# A nanobody at the Cys-Pro-Tyr-Cys face of a glutaredoxin domain

The chemical problem at this site is to cover a patch of rings while accommodating the polar groups around it. The target, a eukaryotic glutaredoxin domain-containing protein, presents a proline and tyrosines where a loop runs into a helix, with lysine, arginine, serine and glutamine nearby. A binder has to fit the rings closely without burying those polar groups unpaired.

Target sequence: MSTFFRRLFYTTTPAMSEAAKQKAQKLIDENAVMVFSKSYCPYCTATKTKLKGMGAKYNVLELDQIDDGSAIQDALEKITGQRSVPNIFIGQKHIGGNSDFQALDNSESLIKAAGAL

Starting nanobody: QVQLQESGGGVVGPGGSLRLACAFSGRTSSINVMAWFRQTPGEERDFVAAIAWSGGITSYGDFVEGRFTITRDNAKNTVNLQMNFLKPEDTADYYCAADPLDGSGRLLTYWGQGTQVTVSS

Predicted complex (target, then binder):
């Protein structure tokens, strides 16, 4: 009688990273304005407040409140070079963080062109 | 590296007020966000309030409903939480936390030891 055993090791796989990348890209593609956020972050709050004050249609994913938030944040860093939140997309274009968004002179025009005004 | 020290916890009746303080020391240029969280036994930590160290932008957890105010004093390296209209459900350990300005953006890296707030009749 041969004896063998299996040991299940928990590792991050290419499939897990690819799933997070696909989820992030889908959200970017499907939303005229997309904000990747953390619920406690005051910079994220400032971004959402400006978007709301403009009357913009936007979507938010709170990375600190979902199980795959870290994996999505890692994927966003690979896609954009930015790990920090808020991570903002308008018309599928990477805008950057809150300071980048607040500094845009043409934010209303970009959001309108994306169909969210 | 940053060290955080909370103070101001205690026992108060319903409807009362307390002012929590968090003093931090070390490299102040490494701080991006200061925050307060709370925890009751057997539960995860709840977000209470946060303030950006530069510029002073704030955010609050939904349960705060205008009752708490976070402020900062950059000259004294302190963050304060004014807690008004306290309810029994506000009873918890309150923790000060800091998010470093190191580009990681991952987690609140530095945590204090906590200060107990008890709201009871």
């Amino acid at each position: 009688m041969s004896t063998f055993f299996r040991r299940l090791f928990y590792t991050t796989t290419p499939a897990m990273s690819e799933a997070a990348k696909q989820k992030a890209q889908k959200l970017i593609d499907e939303n005229a304005v997309m904000v990747f956020s953390k619920s406690y972050c005051p910079y994220c709050t400032a971004t959402k407040t400006k978007l709301k004050g403009m009357g913009a249609k936007y979507n938010v994913l709170e990375l600190d409140q979902i199980d795959d938030g870290s994996a999505i944040q890692d994927a966003l860093e690979k896609i954009t070079g930015q790990r920090s939140v808020p991570n903002i997309f308008i018309g599928q274009k990477h805008i950057g963080g809150n300071s980048d968004f607040q500094a845009l002179d043409n934010s209303e025009s970009l959001i309108k062109a994306a169909g969210a005004l | 590296q940053v060290q955080l020290q909370e103070s101001g916890g205690g026992v108060v009746g319903p409807g009362g007020s307390l002012r929590l303080a968090c003093a931090f020391s070390g490299r102040t240029s490494s701080i991006n966000v200061m925050a307060w969280f709370r925890q009751t036994p057997g539960e995860e930590r709840d977000f209470v309030a946060a303030i950006a160290w530069s510029g002073g932008i704030t955010s609050y957890g939904d349960f705060v409903e205008g009752r708490f105010t976070i402020t900062r004093d950059n000259a004294k390296n302190t963050v304060n939480l004014q807690m008004n209209f306290l309810k029994p459900e506000d009873t918890a350990d309150y923790y000060c936390a800091a998010d470093p300005l190191d580009g990681s953006g991952r987690l609140l890296t530095y945590w204090g030891q906590g200060t107990q707030v008890t709201v009871s009749s």

Structures and outcomes here are all computed, so every statement about binding reflects a prediction for the interface and not a measurement. Numbering is sequential along each chain and follows no antibody scheme. Mutations are always in the nanobody, and each variant is built on and compared with the working design, the best one so far.

At the start, the nanobody's Val33 (CDR1) and Ala50 (CDR2) rest against target Pro42. In CDR2, Ala52 meets target Tyr43, and Ile57 spans both rings. Framework Phe47 and CDR3 Leu108 contact target Tyr40.

## CDR2 and the tip of CDR3

Ser59→Arg/Ser104→Arg/Arg106→Tyr is expected to hurt. Before the change, Ser59 in CDR2 hydrogen-bonds to the backbone of target Tyr40 and touches Thr45. In CDR3, the Ser104 backbone bonds to target Arg83, while Arg106 only grazes Lys38. The variant cannot be placed reliably, so its contacts are unknown. Arginine may be too long for position 59 or repelled by target Arg83 at position 104, but these possibilities are not separated.

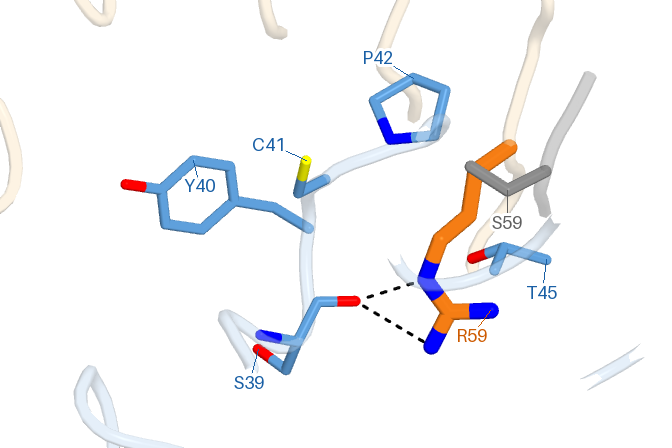
Ser59→Arg beside target Tyr40, Pro42 and Thr45, with the old side chain in gray, the new in orange and target residues in blue. Each close-up shows one of several predicted models, with close polar atoms joined by dashes; the discussion ignores those that don't recur across predictions.

Ile57→Leu is predicted to be strongly advantageous. Leucine keeps the contacts with target Pro42 and Tyr43 and also reaches Ala46, further along the helix. The two side chains are equally large and nonpolar, so the likely difference is shape: leucine branches one carbon further from the backbone, which may let it settle against the helix more fully. This variant becomes the working design.

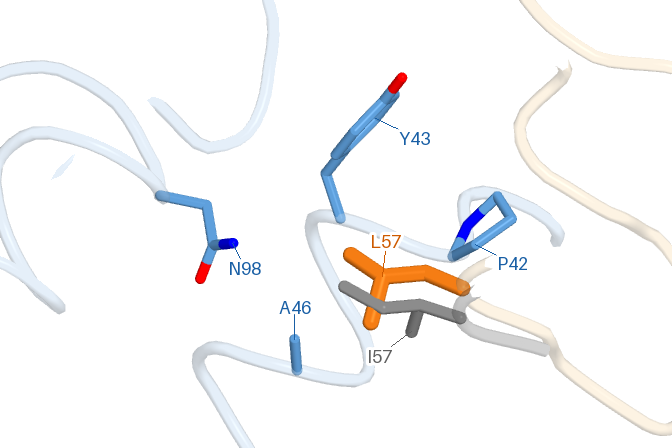
Ile57→Leu with target Pro42, Tyr43 and Ala46.

Thr58→Ala/Arg106→Pro is predicted to be damaging. Thr58 in CDR2 lightly brushes target Pro42 and Thr45, and alanine retains only the touch on Pro42. Proline at 106 sits against target Ser70, replacing arginine's marginal contacts, while Leu57 loses its reach to Ala46. Either mutation could have shifted the fit, by trimming a neighbor of Leu57 or by stiffening CDR3.

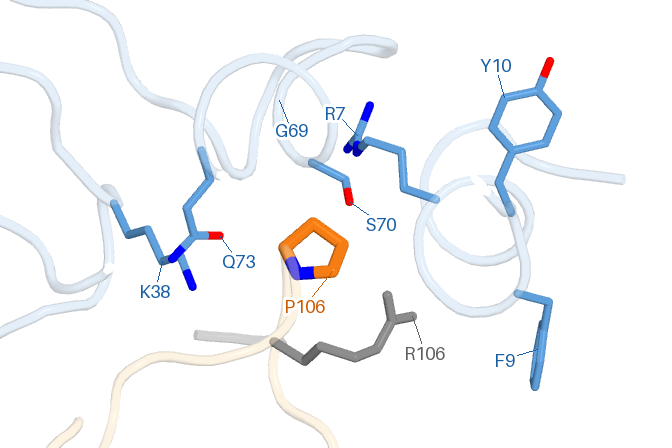
Arg106→Pro near target Lys38, Ser70 and Gln73.

Leu57→Ile/Gly103→Ser/Gly105→Asn is expected to hurt considerably. Restoring isoleucine gives up target Ala46 and reverses a change already seen to be favorable alone. In CDR3, the backbone hydrogen bond from Gly105 to target Lys38 disappears, and the new serine and asparagine only skim the area around target Gln73 and Arg83. The loss of two flexible glycines may add to the cost.

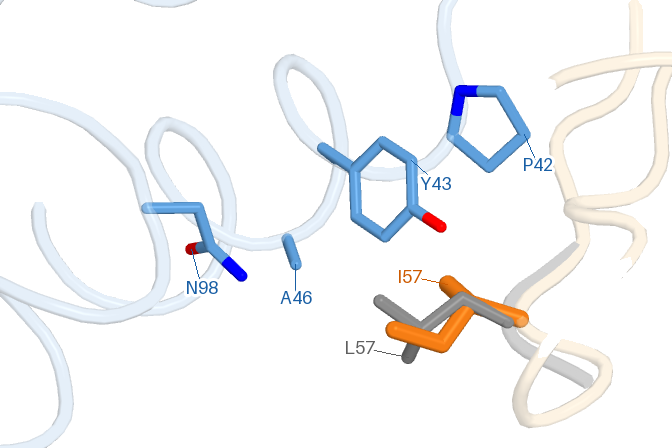
Leu57→Ile with target Pro42, Tyr43 and Ala46.

Ile51→Gly/Leu57→Tyr is predicted to be tolerated, with essentially no change. Tyrosine covers target Pro42, Tyr43 and Ala46 as leucine does, and its hydroxyl bonds to Asn98. Position 51 in CDR2 hardly reaches the target either way, and elsewhere the nanobody's Arg106 forms a salt bridge with target Asp67. There seems to be room for a ring at 57, but the added polar contacts bring no net gain in this pairing. The working design keeps Ile51 and Leu57.

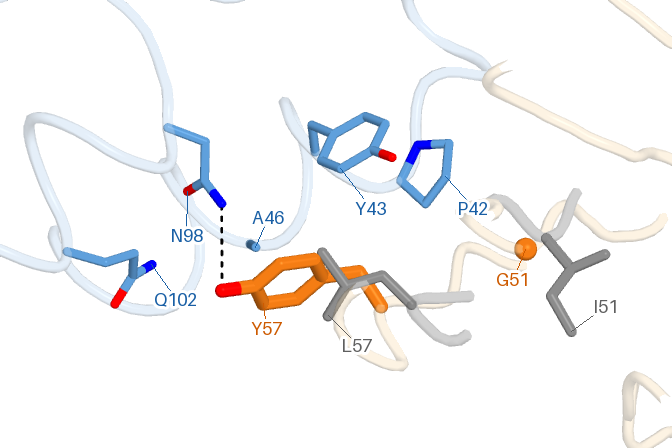
Ile51→Gly/Leu57→Tyr near target Pro42, Tyr43, Ala46 and Asn98.

## CDR3 and the polar rim

Leu101→Gly/Arg106→Tyr/Leu107→Gly, all in CDR3, is expected to help substantially. Where arginine had only glancing contacts, Tyr106 lies against target Ser70, Asp74 and Arg83 and hydrogen-bonds to Asp74. Its backbone takes over from Gly105 in bonding to target Lys38. Position 101 has no stable contact before or after, and position 107 remains peripheral, but the nanobody's Asp99 now rests against target Tyr40.

Removing the leucines may free the loop to settle, and tyrosine may suit a rim that already carries positive charge. No single mutation can take the credit, and all three enter the working design.

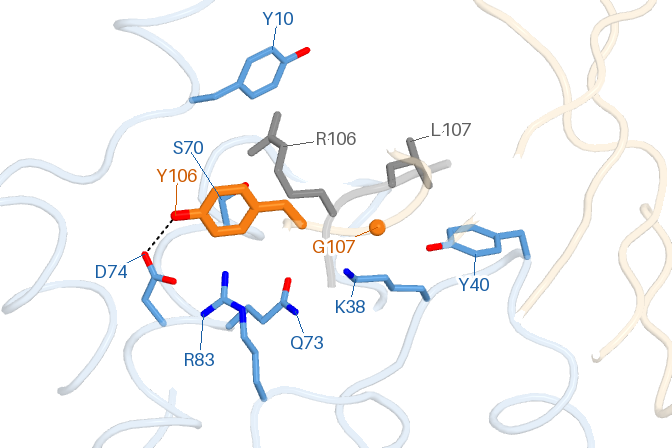
Arg106→Tyr/Leu107→Gly near target Lys38, Tyr40, Ser70, Asp74 and Arg83.

## The contact with target Pro42

Ala50→Leu is predicted to be severely damaging. The alanine methyl group sits directly against target Pro42, and with leucine there the model finds no dependable arrangement of the complex. The likely reason is crowding: a larger side chain at this close approach would hold the two surfaces apart.

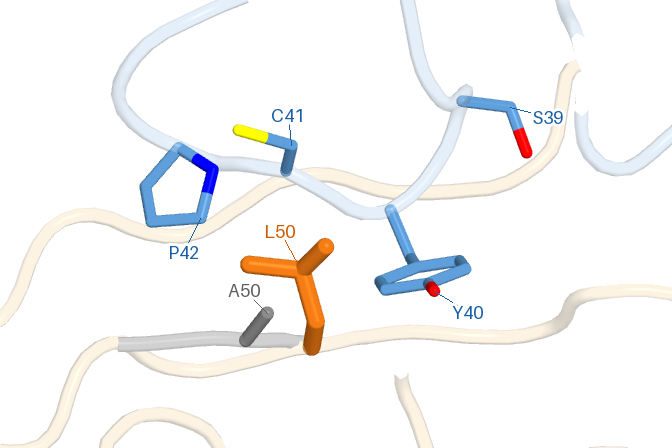
Ala50→Leu beside target Tyr40, Cys41 and Pro42.

For Ala50→Met, the prediction is also one of heavy damage. Methionine is unbranched and flexible, yet replacing the same small contact with target Pro42 again leaves the binding mode uncertain. Taken with leucine, this suggests that the limit at position 50 is volume, whatever the shape.

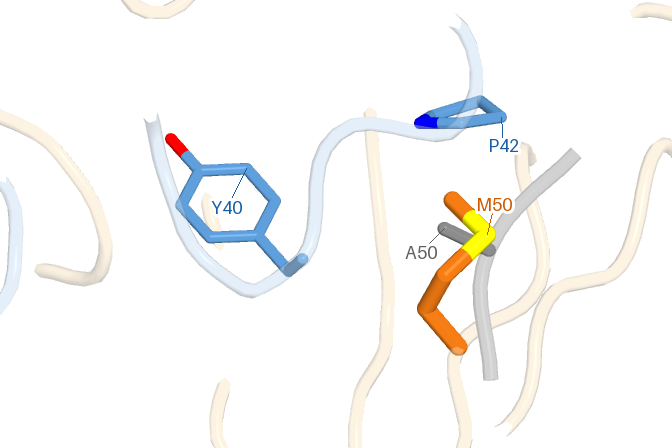
Ala50→Met beside target Tyr40 and Pro42.

## The loops around target Tyr43, Tyr40 and Arg83

Leu57→Ser/Gly103→Ser/Tyr106→Arg is expected to hurt badly. Leu57 contacts target Tyr43 in the working design, whereas serine touches only Pro42. Arg106 gives up the tyrosine's contacts and bonds to the backbone of target Asp64. The backbone at 103 switches from target Arg83 to Lys38 and Gln73, and Gly105 also bonds to Gln73. These rearranged hydrogen bonds do not compensate, and lost nonpolar cover at 57 is a plausible part of the cost.

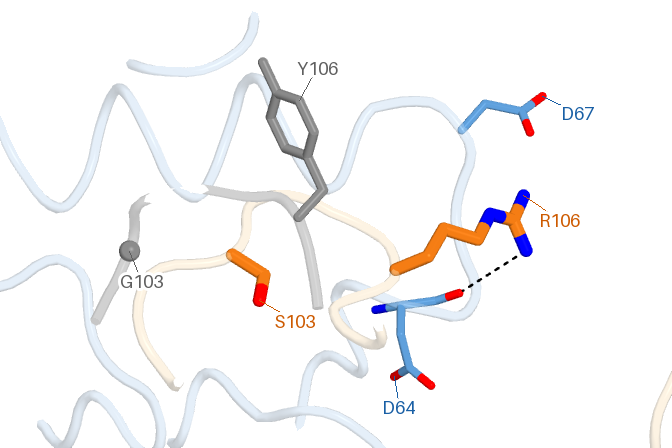
Gly103→Ser/Tyr106→Arg near target Asp64 and Asp67, with the previous nanobody laid onto the new pose.

Asn32→Tyr/Ser54→Tyr/Gly103→Leu is predicted to be damaging. In CDR1, Tyr32 exchanges a hydrogen bond to target Tyr43 for packing against it. In CDR2, Tyr54 makes a backbone bond to the same residue, which serine only brushed, and Val33 of CDR1 gains contact with target Tyr40.

CDR3, however, loosens. Leu103 loses glycine's backbone bond to target Arg83 and finds no lasting partner, Asp99 no longer rests against target Tyr40, and Tyr106 lets go of target Lys38 and Ser70. Bulk at 103 is a possible cause, though it is not isolated.

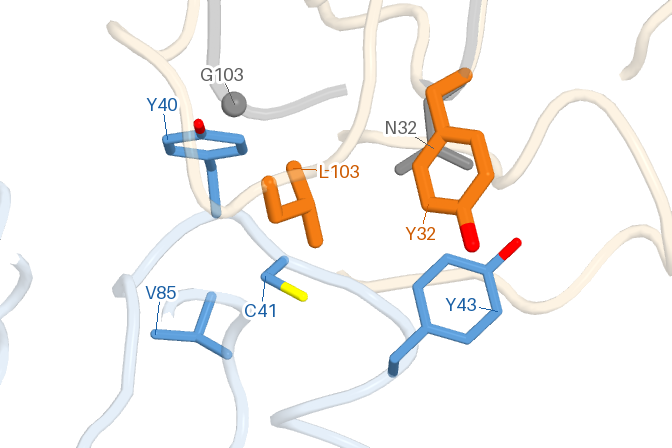
Asn32→Tyr/Gly103→Leu near target Tyr40, Tyr43 and Val85, with the previous nanobody laid onto the new pose.

Asn32→Tyr/Asp99→Glu is predicted to be advantageous. Tyr32 again replaces a hydrogen bond with ring contact at target Tyr43. Glu99 in CDR3 keeps aspartate's hydrogen bond to target Tyr40, though not its packing. The nanobody's Val33 gains target Tyr40, and its Ala52 gains Pro42. A backbone bond to target Arg83 passes from Gly103 to Ser104, while Tyr106 loses its hold on Lys38 and Ser70.

Fuller coverage of the central rings seems to outweigh those losses at the rim. Both mutations are carried into the working design, with their separate contributions unknown.

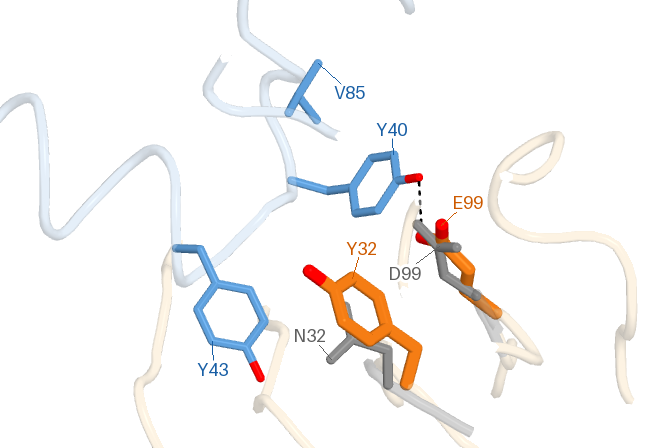
Asn32→Tyr/Asp99→Glu with target Tyr40, Tyr43 and Val85.

Ser54→Thr/Gly107→Arg is expected to hurt. In the working design, the Ser54 backbone bonds to target Tyr43, but threonine makes only a faint contact. Arg107 stays at the margin of target Lys38 and Tyr40, as glycine did. Val33 loses target Tyr40, and the CDR3 backbone trades a bond to target Arg83 for bonds to Lys38 and Gln73. Branching at 54 or a positive charge near the target's lysine could be responsible.

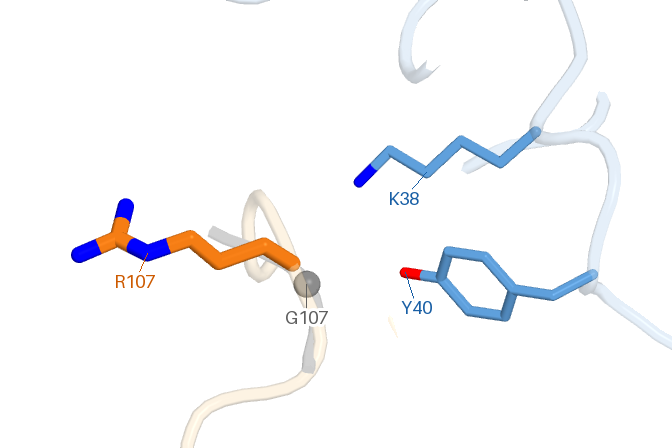
Gly107→Arg near target Lys38 and Tyr40.

Ala50→Tyr/Leu57→Trp/Gly107→Tyr is predicted to be highly damaging. Large rings replace the alanine against target Pro42, the leucine across Pro42 and Tyr43, and a peripheral glycine, and no trustworthy placement emerges. Given the results with leucine and methionine, tyrosine at 50 could account for this by itself. Little can therefore be inferred about the other two mutations.

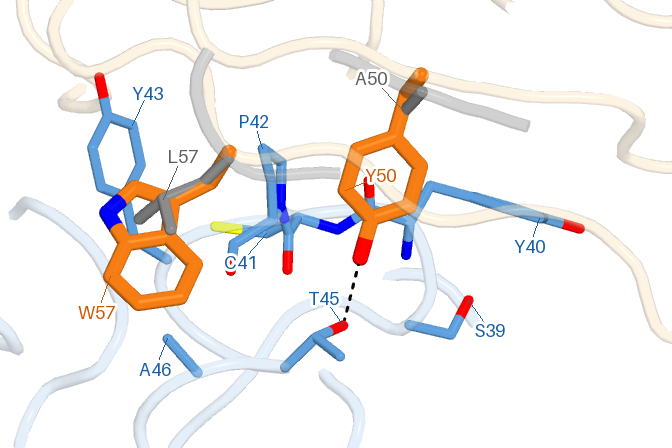
Ala50→Tyr/Leu57→Trp near target Tyr40, Pro42, Tyr43 and Ala46.

Thr58→Ala/Gly103→Ala is expected to hurt. Position 58 again loses its light touch on target Thr45, and position 103 drifts away from Ser84 and Val85. The backbone bonds from Ser54 to target Tyr43 and from Ser104 to target Arg83 disappear, while Gly105 bonds to target Lys38 and Gln73. The mutated residues' own contacts are too slight to explain the result, so an effect on loop shape seems more likely.

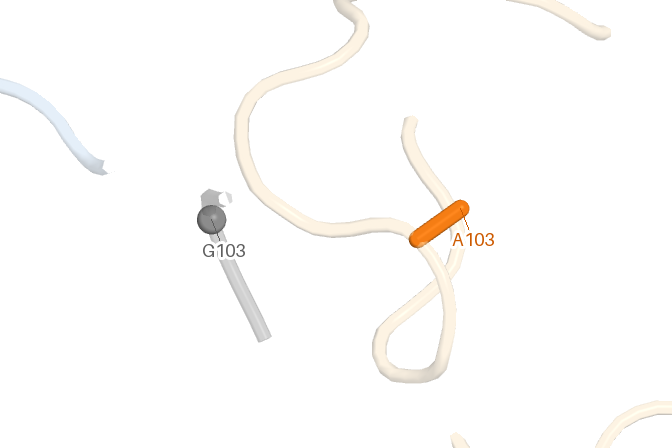
Gly103→Ala, with the previous nanobody laid onto the new pose and no target residue close enough to be drawn.

With Tyr32→Leu/Ala52→Met, the predicted damage is large. Leucine fails to maintain the ring's contact with target Tyr43. Methionine still meets target Pro42 and Tyr43, but Val33 loses Pro42 and Ser54 loses its bond to Tyr43. The Gly105 backbone moves from target Arg83 to Lys38. A longer side chain at 52 may prop the neighboring residues away, compounding the loss of the ring at 32.

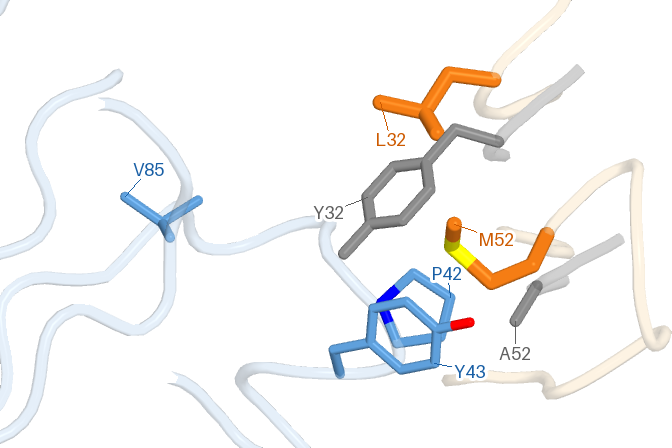
Tyr32→Leu/Ala52→Met with target Pro42, Tyr43 and Val85.

Tyr32→Ala/Leu57→Asp is expected to hurt greatly. Both positions stop packing against target Tyr43: Ala32 offers a backbone hydrogen bond instead, and Asp57 touches only Pro42. Val33 shifts from target Tyr40 to Tyr43. Ser54 and Ser104 lose their backbone bonds, although Gly105 gains one to target Gln73. Uncovering the tyrosine while placing a carboxylate against nonpolar proline is probably costly on both counts.

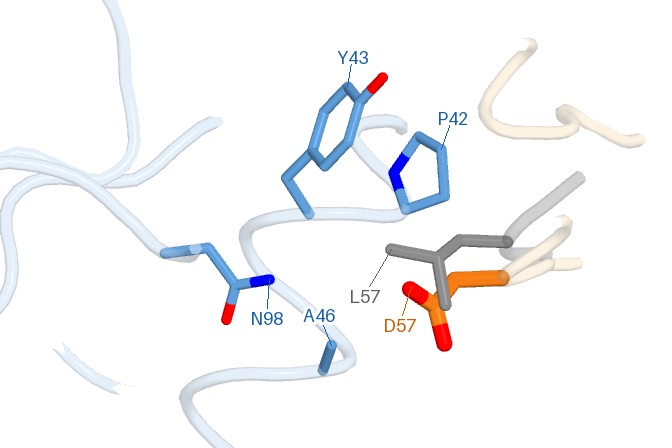
Leu57→Asp with target Pro42, Tyr43 and Ala46.

## The flanks of target Tyr40 and the adjoining rim

Ala50→Trp/Thr58→Phe/Leu108→Met is predicted to be very damaging. The original residues contact target Pro42, the edge of Thr45 and Tyr40, respectively, but the variant's orientation is too uncertain to yield new contacts. The result matches every other enlargement of position 50 and says little about 58 or 108.

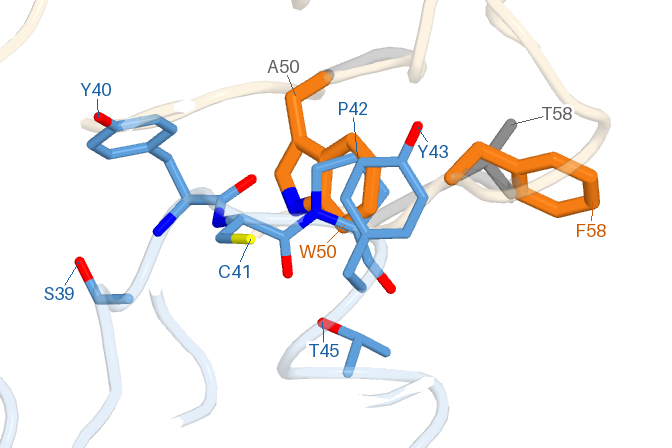
Ala50→Trp/Thr58→Phe near target Tyr40, Pro42 and Thr45, with the variant laid onto the earlier design's pose.

Leu108→Trp is expected to hurt markedly. Tryptophan still contacts target Tyr40, but Val33 no longer does. Tyr32 gains a bond to the backbone of target Val85, and Tyr106 regains target Ser70 and Asp74. The contacts alone do not explain so large a loss. One inference is that the bulky indole disturbs the fit around Tyr40 in a way that peripheral gains cannot repay.

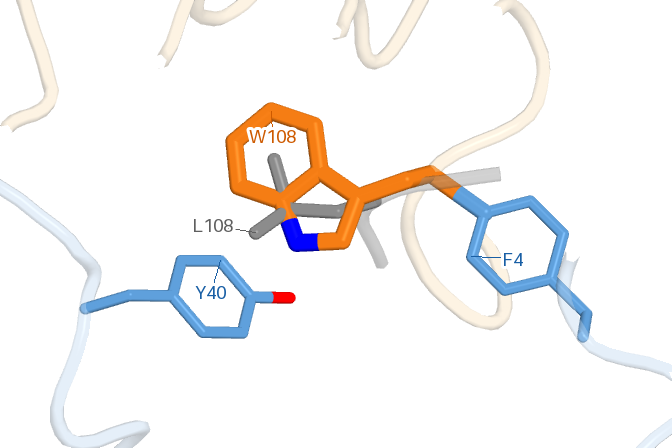
Leu108→Trp with target Phe4 and Tyr40.

Tyr106→Arg is predicted to be neutral. In this working design, tyrosine only skims target Lys38, Ser70 and Arg83, and arginine replaces those touches with a hydrogen bond to Ser70. Position 106 thus seems permissive here, which cautions against crediting the earlier CDR3 gain to tyrosine alone. The working design retains Tyr106.

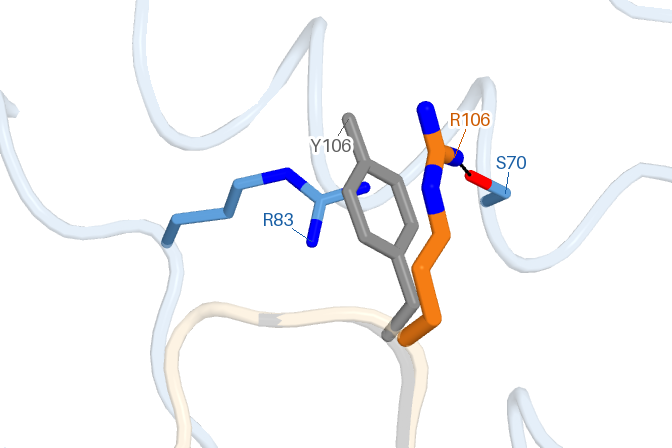
Tyr106→Arg with target Ser70 and Arg83.

## What the target asks of a binder

The best design overall carries Asn32→Tyr/Ile57→Leu/Asp99→Glu/Leu101→Gly/Arg106→Tyr/Leu107→Gly. It is predicted to bind far better than the starting nanobody, and its interface is modelled with confidence.

Final nanobody: QVQLQESGGGVVGPGGSLRLACAFSGRTSSIYVMAWFRQTPGEERDFVAAIAWSGGLTSYGDFVEGRFTITRDNAKNTVNLQMNFLKPEDTADYYCAAEPGDGSGYGLTYWGQGTQVTVSS

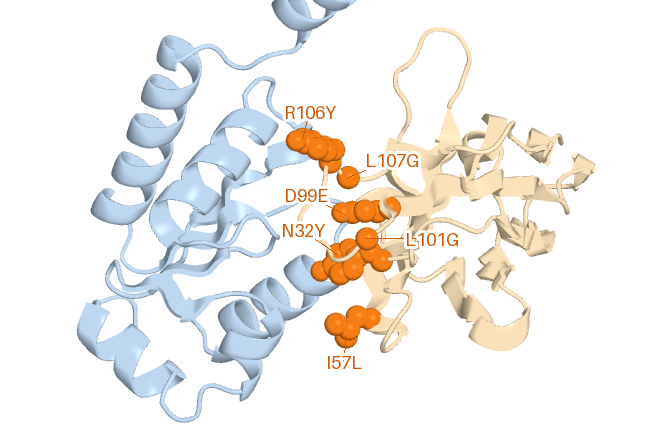
The final complex, with the target in pale blue, the nanobody in pale orange and side chains that differ from the start as orange spheres.

The predictions favor close, mostly nonpolar coverage of the target's Tyr40, Pro42 and Tyr43. Against Pro42, they favor a very small residue at nanobody position 50, with Val33 and Ala52 alongside. Across Pro42 and Tyr43, leucine at 57 is preferred to isoleucine, and tyrosine appears acceptable. An aromatic ring at 32 covers Tyr43, although its benefit is seen only together with Glu99. Target Tyr40 is held by Val33, Phe47 and Leu108, with a hydrogen bond from Glu99.

At the edges, the favored design uses small residues and backbone groups. Ser54 bonds to target Tyr43, Ser59 rests against target Thr45, and Ser104 and Gly105 bond to target Arg83. A glycine-rich CDR3 fares well, and position 106 accepts tyrosine or arginine.

The clearest things to avoid are a larger side chain at 50 and tryptophan at 108. Combined mutations also argue, less directly, against serine or aspartate at 57, bulk at 52, and replacing Thr58 or Gly103. Extra hydrogen bonds at the rim are not expected to make up for a poorer fit around the central rings.